Interviewer: The target is a cytochrome b5 heme-binding domain-containing protein from leotiomyceta.

Target sequence: MSLIRMMIGVDGGKCYVAIKGKVYDVTGNKAYQPGGSYHVFAGKDASRALGKTSTKPEDVQADWSDLDDKEKGVLEDWVTFFSKRYNIVGVVEGATNLG

Starting nanobody, numbered sequentially along the chain: QVQLQESGGGLVQPGGSLRLSCAASGSVSNIFAMGWYRQAPGKQREPVAISFSDGNTYYAEPVKGRFTISRDNAQNKVYLQMNSLKPEDTAVYYCWLLEWESDEPSWGQGTQVTVSS

All structures and binding outcomes here are computed predictions, and none has been measured.

The first trial is D103E, in the binder's CDR3, with the starting design as the reference. Does it weaken or strengthen binding?

Designer: It is predicted to weaken it. The binder's Asp103 makes a backbone hydrogen bond to target Asn29 and a salt bridge with target Arg85. Glutamate keeps the charge, yet the variant has no reliable placement on the target, so the extra length may fit poorly. The reference stands.

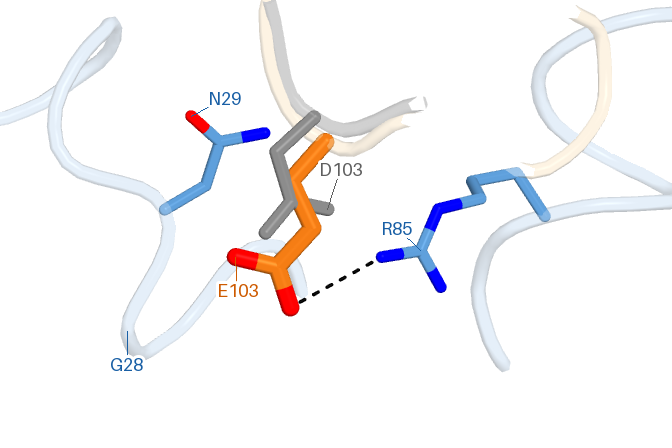
D103E is shown with the old side chain gray, the new one orange, and target Gly28, Asn29 and Arg85 blue. Only one of the repeated predictions is pictured each time, with dashes for its possible hydrogen bonds; the text goes by what most predictions agree on, which may be fewer bonds.

Interviewer: Does F52L, in CDR2, make the association less stable?

Designer: Yes, far less stable in the prediction, so Phe52 stays. Its ring rests against Val74 and Asp77 on a target helix. Leucine is also hydrophobic, but no convincing complex emerges with it, which suggests that this surface needs a broad, flat side chain.

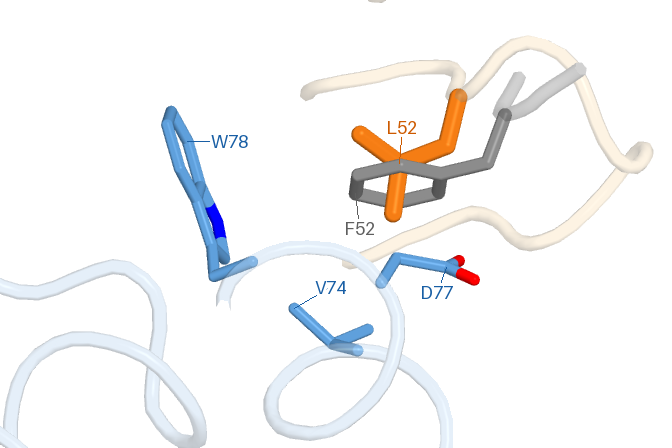
F52L is shown beside target Val74, Asp77 and Trp78.

Interviewer: I'm curious whether N56G with Y58W, both in CDR2, leaves the target bound more firmly than the reference does.

Designer: No, much less firmly as modelled, and neither is kept. The binder's Asn56 hydrogen bonds to target Asp77, while its Tyr58 lies against Thr53 in a target loop. Glycine removes a bonding side chain and tryptophan adds bulk. The variant's position is uncertain, and either edit could be responsible.

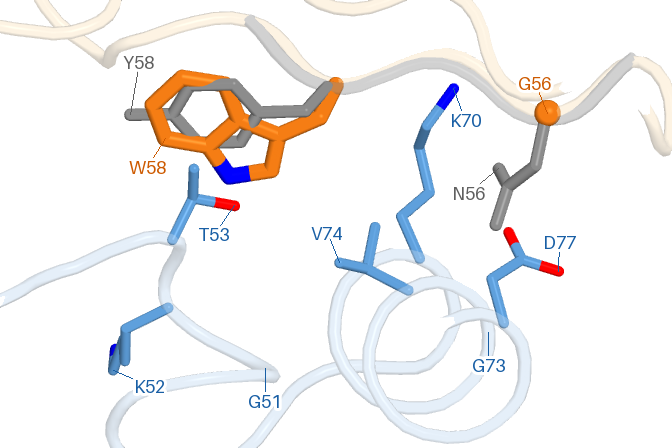
N56G and Y58W are overlaid on the earlier design's pose, near target Thr53, Val74 and Asp77.

Interviewer: Is the F32W variant, edited in CDR1, expected to keep, gain or lose binding?

Designer: It is expected to lose a great deal, so the reference is unchanged. The binder's Phe32 nestles against Asp77, Trp78 and Phe81 of the target helix. Tryptophan preserves aromatic character but yields no dependable complex, perhaps because its double ring is the wrong shape for that patch.

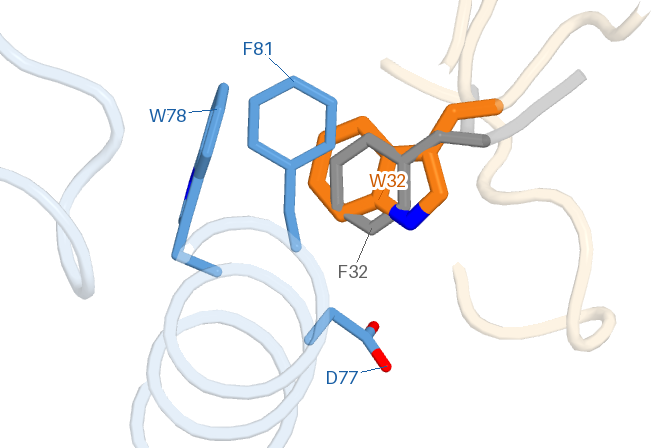
F32W is shown with target Asp77, Trp78 and Phe81.

Interviewer: Is I50H together with D54Y, both in CDR2, likely to strengthen binding?

Designer: No, the pair is predicted to weaken it and is dropped. The binder's Ile50 only grazes target Thr53, and its Asp54 sits near the like charge of target Asp77. Tyrosine would remove that repulsion, but it adds a large ring, and histidine brings in polarity. Without a trustworthy structure, the contacts cannot explain the loss.

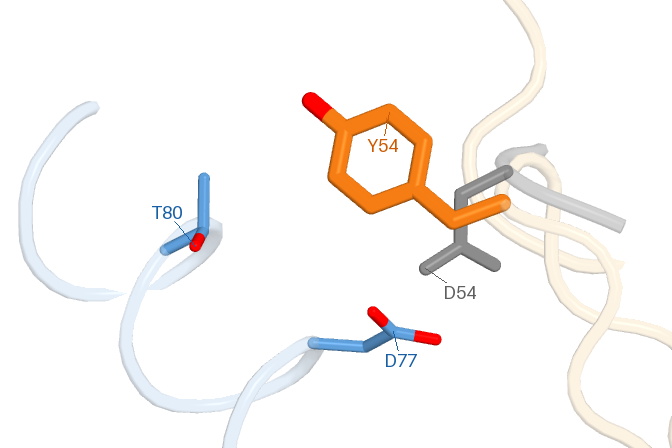
D54Y is shown near target Asp77 and Thr80.

Interviewer: Does D103W, in CDR3, weaken or strengthen binding?

Designer: It weakens predicted binding sharply, and Asp103 is retained. Tryptophan cannot replace the salt bridge to target Arg85, and the binder finds no clear docking position. Taken with D103E, this suggests that a short acidic side chain suits the spot beside target Asn29.

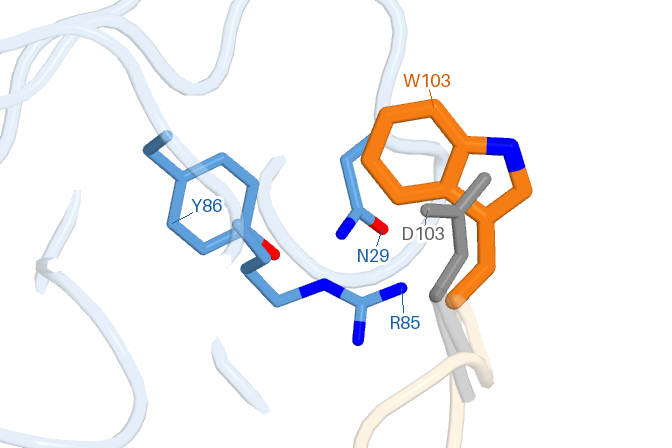
D103W is shown with target Asn29, Arg85 and Tyr86.

Interviewer: Does E101N, also in CDR3, make the association less stable?

Designer: No, computed stability is about the same, and the reference keeps Glu101. That residue makes a backbone hydrogen bond to target Arg85, which asparagine merely brushes. Meanwhile the binder's Phe52 and Trp96 gain packing against target Trp78, possibly offsetting the lost bond.

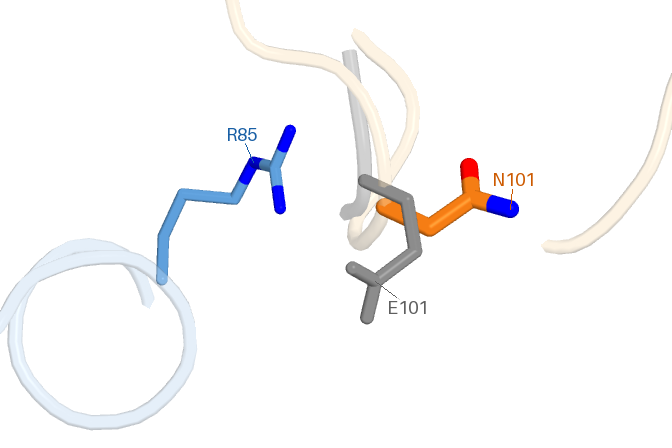
E101N is shown beside target Arg85.

Interviewer: Does pairing E101W with E104Y in that loop hold the target more firmly than the reference does?

Designer: No, far less firmly by prediction, so both are set aside. The binder's Glu101 has its backbone bond to target Arg85, and its Glu104 skims target Asn29, Lys30 and Ala31. With two aromatics replacing two acids, no credible binding arrangement appears. Added bulk or lost charge could be the cause, at either position.

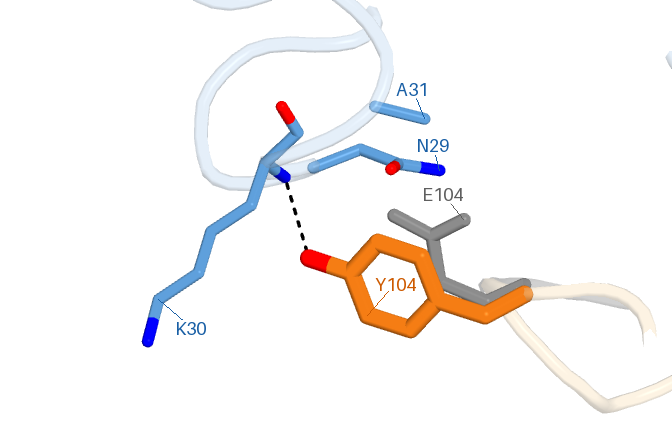
E104Y is shown with target Asn29, Lys30 and Ala31.

Interviewer: Should we expect F32L, in CDR1, to keep, gain or lose binding?

Designer: A heavy loss is predicted, and Phe32 remains. Leucine gives up the ring that meets target Asp77, Trp78 and Phe81, and the complex becomes poorly defined. Since both a larger and a smaller side chain fare badly, I infer a close shape match to phenylalanine.

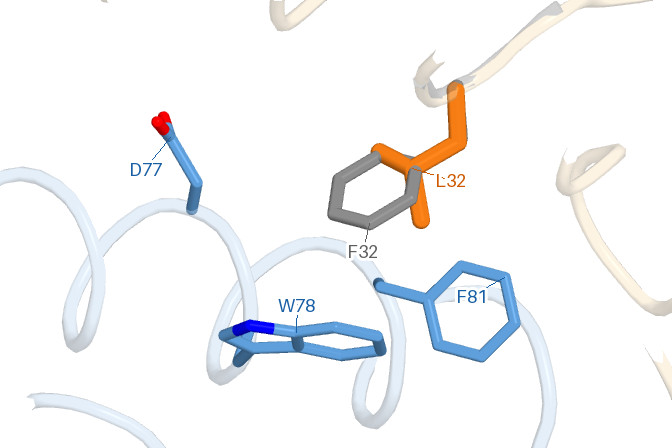
F32L is overlaid on the earlier design's pose, beside target Asp77, Trp78 and Phe81.

Interviewer: Is Y58N in CDR2, combined with E101D in CDR3, likely to strengthen binding?

Designer: Yes, it is predicted to, and this variant becomes the reference. Where the binder's Tyr58 simply leans on target Thr53, Asn58 hydrogen bonds to it and to the backbone of target Gly51, and packs against target Val74. The binder's Asp101 loses the backbone bond to target Arg85, keeping only a light touch.

Elsewhere, the binder's Tyr37 gains a hydrogen bond to target Tyr38, and its Pro47 and Ile50 settle against target Thr55 and Thr53, respectively. A small amide plausibly suits the target loop's polar groups and lets the binder sit closer, but neither edit is tested alone.

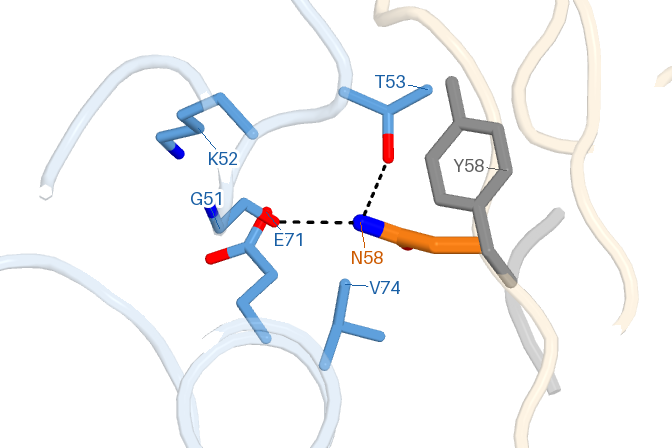
Y58N is shown with target Gly51, Thr53 and Val74.

Interviewer: Against this new reference, does F32T in CDR1 with N56V in CDR2 weaken or strengthen binding?

Designer: It greatly weakens modelled binding, and neither edit carries forward. Threonine offers little of the surface that the binder's Phe32 presents to target Trp78 and Phe81, and valine's side chain cannot hydrogen bond to target Asp77 as asparagine's can. The variant has no settled placement, and both losses may contribute.

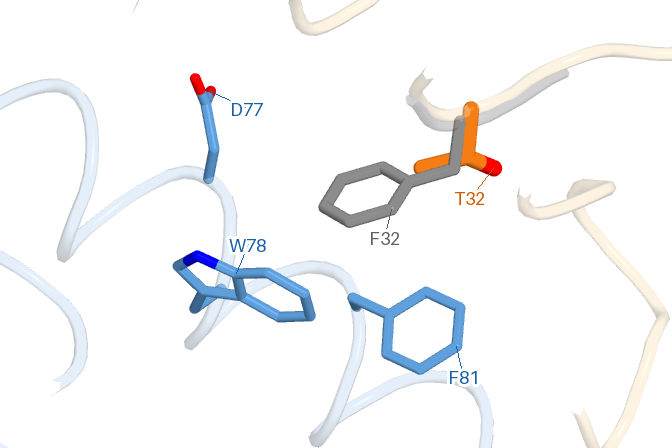
F32T is overlaid on the earlier design's pose, near target Asp77, Trp78 and Phe81.

Interviewer: Do F52V in CDR2 and D103E in CDR3 together make the association less stable?

Designer: Yes, much less stable as computed, so the reference holds. The binder's Phe52 now covers target Val74, Asp77 and Trp78, a span probably beyond valine, while its Asp103 still links to target Asn29 and Arg85. No reliable complex results, consistent with the earlier single edits at both positions.

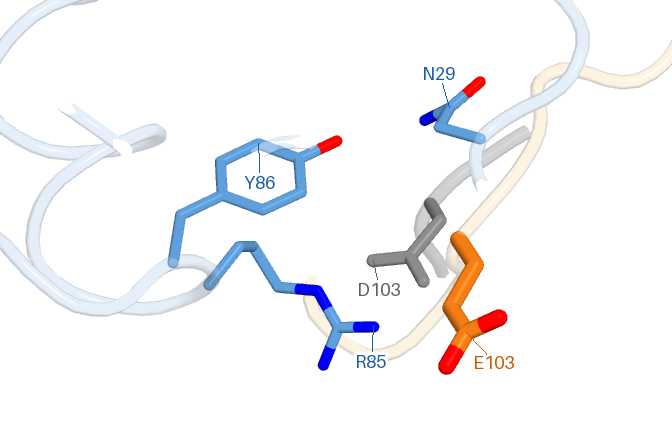
D103E is overlaid on the earlier design's pose, with target Asn29, Arg85 and Tyr86.

Interviewer: I wonder whether I50E, in CDR2, leaves the target more firmly bound than the reference does.

Designer: No, the predicted hold is far weaker, and Ile50 stays. In the reference it presses against target Thr53, whereas the glutamate variant cannot be placed with confidence. A likely reason is the cost of burying a charge where a hydrophobic side chain sits.

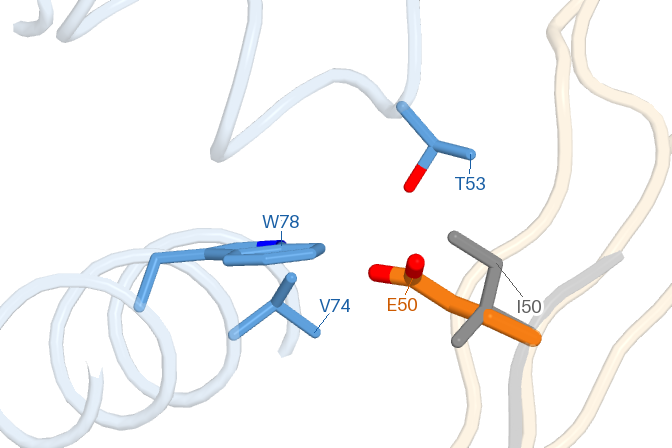
I50E is overlaid on the earlier design's pose, near target Thr53, Val74 and Trp78.

Interviewer: Is P105D, in CDR3, expected to keep, gain or lose binding?

Designer: It is expected to gain binding, and it joins the reference. The binder's Pro105 has no consistent contact with the target, but Asp105 both hydrogen bonds to and packs against Tyr38 in a target loop. A carboxylate is a good acceptor for a tyrosine hydroxyl, which may explain the gain, though removing proline could also free the backbone.

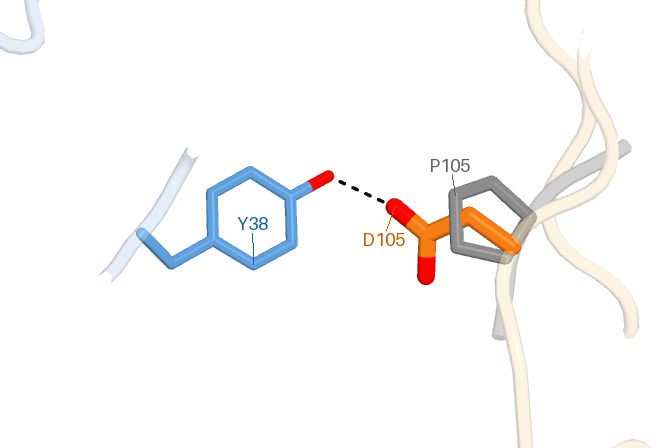
P105D is shown beside target Tyr38.

Interviewer: Is W96M, also in CDR3, likely to strengthen binding?

Designer: No, predicted binding weakens, so Trp96 is kept. It hydrogen bonds to target Tyr38 and lies against target Trp78, while methionine makes no lasting contact. The binder's Asp105 also trades target Tyr38 for a salt bridge with target Arg85, and its Thr57 loses a hydrogen bond to target Lys70. The indole, with its broad face and donor nitrogen, seems to support contacts beyond its own.

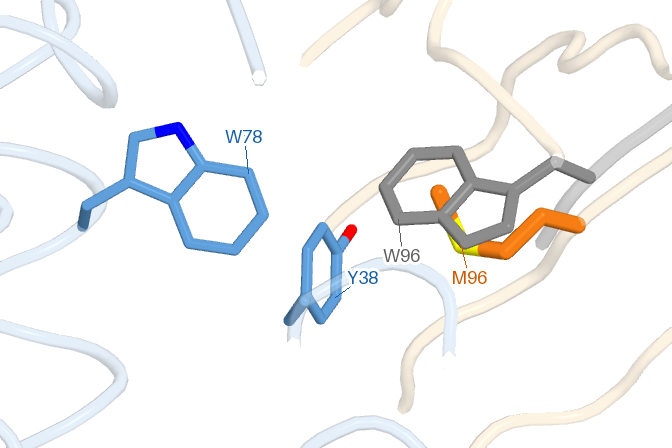
W96M is shown with target Tyr38 and Trp78.

Interviewer: Does D105T, in the same loop, weaken or strengthen binding?

Designer: It weakens it in the prediction, and Asp105 stays. Aspartate's hydrogen bond and packing with target Tyr38 dwindle to a glancing contact. Since neither threonine nor proline matches aspartate, the benefit probably comes from the carboxylate more than from backbone freedom.

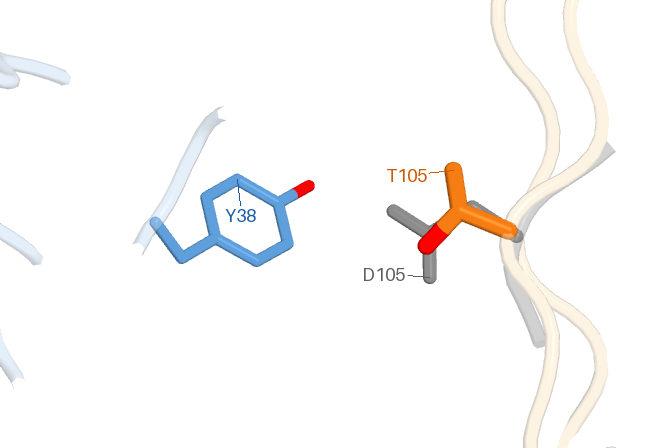
D105T is shown beside target Tyr38.

Interviewer: Which design ranks best overall?

Designer: The one carrying Y58N, E101D and P105D. Its predicted binding is far better than the starting design's, although confidence in the modelled interface is moderate.

Its sequence is: QVQLQESGGGLVQPGGSLRLSCAASGSVSNIFAMGWYRQAPGKQREPVAISFSDGNTNYAEPVKGRFTISRDNAQNKVYLQMNSLKPEDTAVYYCWLLEWDSDEDSWGQGTQVTVSS

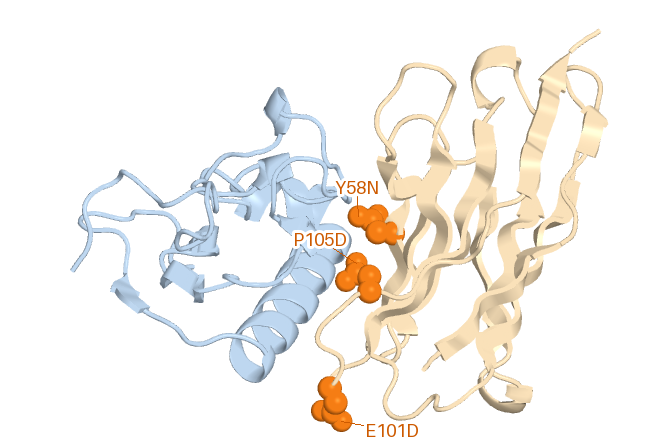
The whole final complex is shown with the target pale blue, the binder pale orange, and side chains that differ from the start as orange spheres.

Interviewer: What does this target want from a binder?

Designer: The predictions favor hydrophobic cover for the helical face bearing target Val74, Trp78 and Phe81. The binder's Phe32, Phe52, Trp96, Leu98 and Trp100 supply it. Every replacement tried at the first three fares worse, while the roles of the other two rest on modelled contacts alone.

Around that core, they favor compact polar side chains on the binder: Asn58 for target Gly51 and Thr53, Asn56 for target Asp77, and Asp105 for target Tyr38. Of these, only Asp105 is supported by single edits. The binder's framework takes part too, with Tyr37 on target Tyr38, Pro47 along target Thr53 to Thr55, and Lys64 in a salt bridge with target Glu71. Binder position 101 appears to tolerate small polar residues, and 103 does best as aspartate, although it is not among the final design's main contacts.

The predictions argue against resizing the binder's phenylalanines at 32 and 52, removing the indole at 96, putting an acid at 50, or enlarging the side chain at 103. Even edits that preserve charge or hydrophobicity can lower predicted binding here, so shape deserves as much attention as chemical class.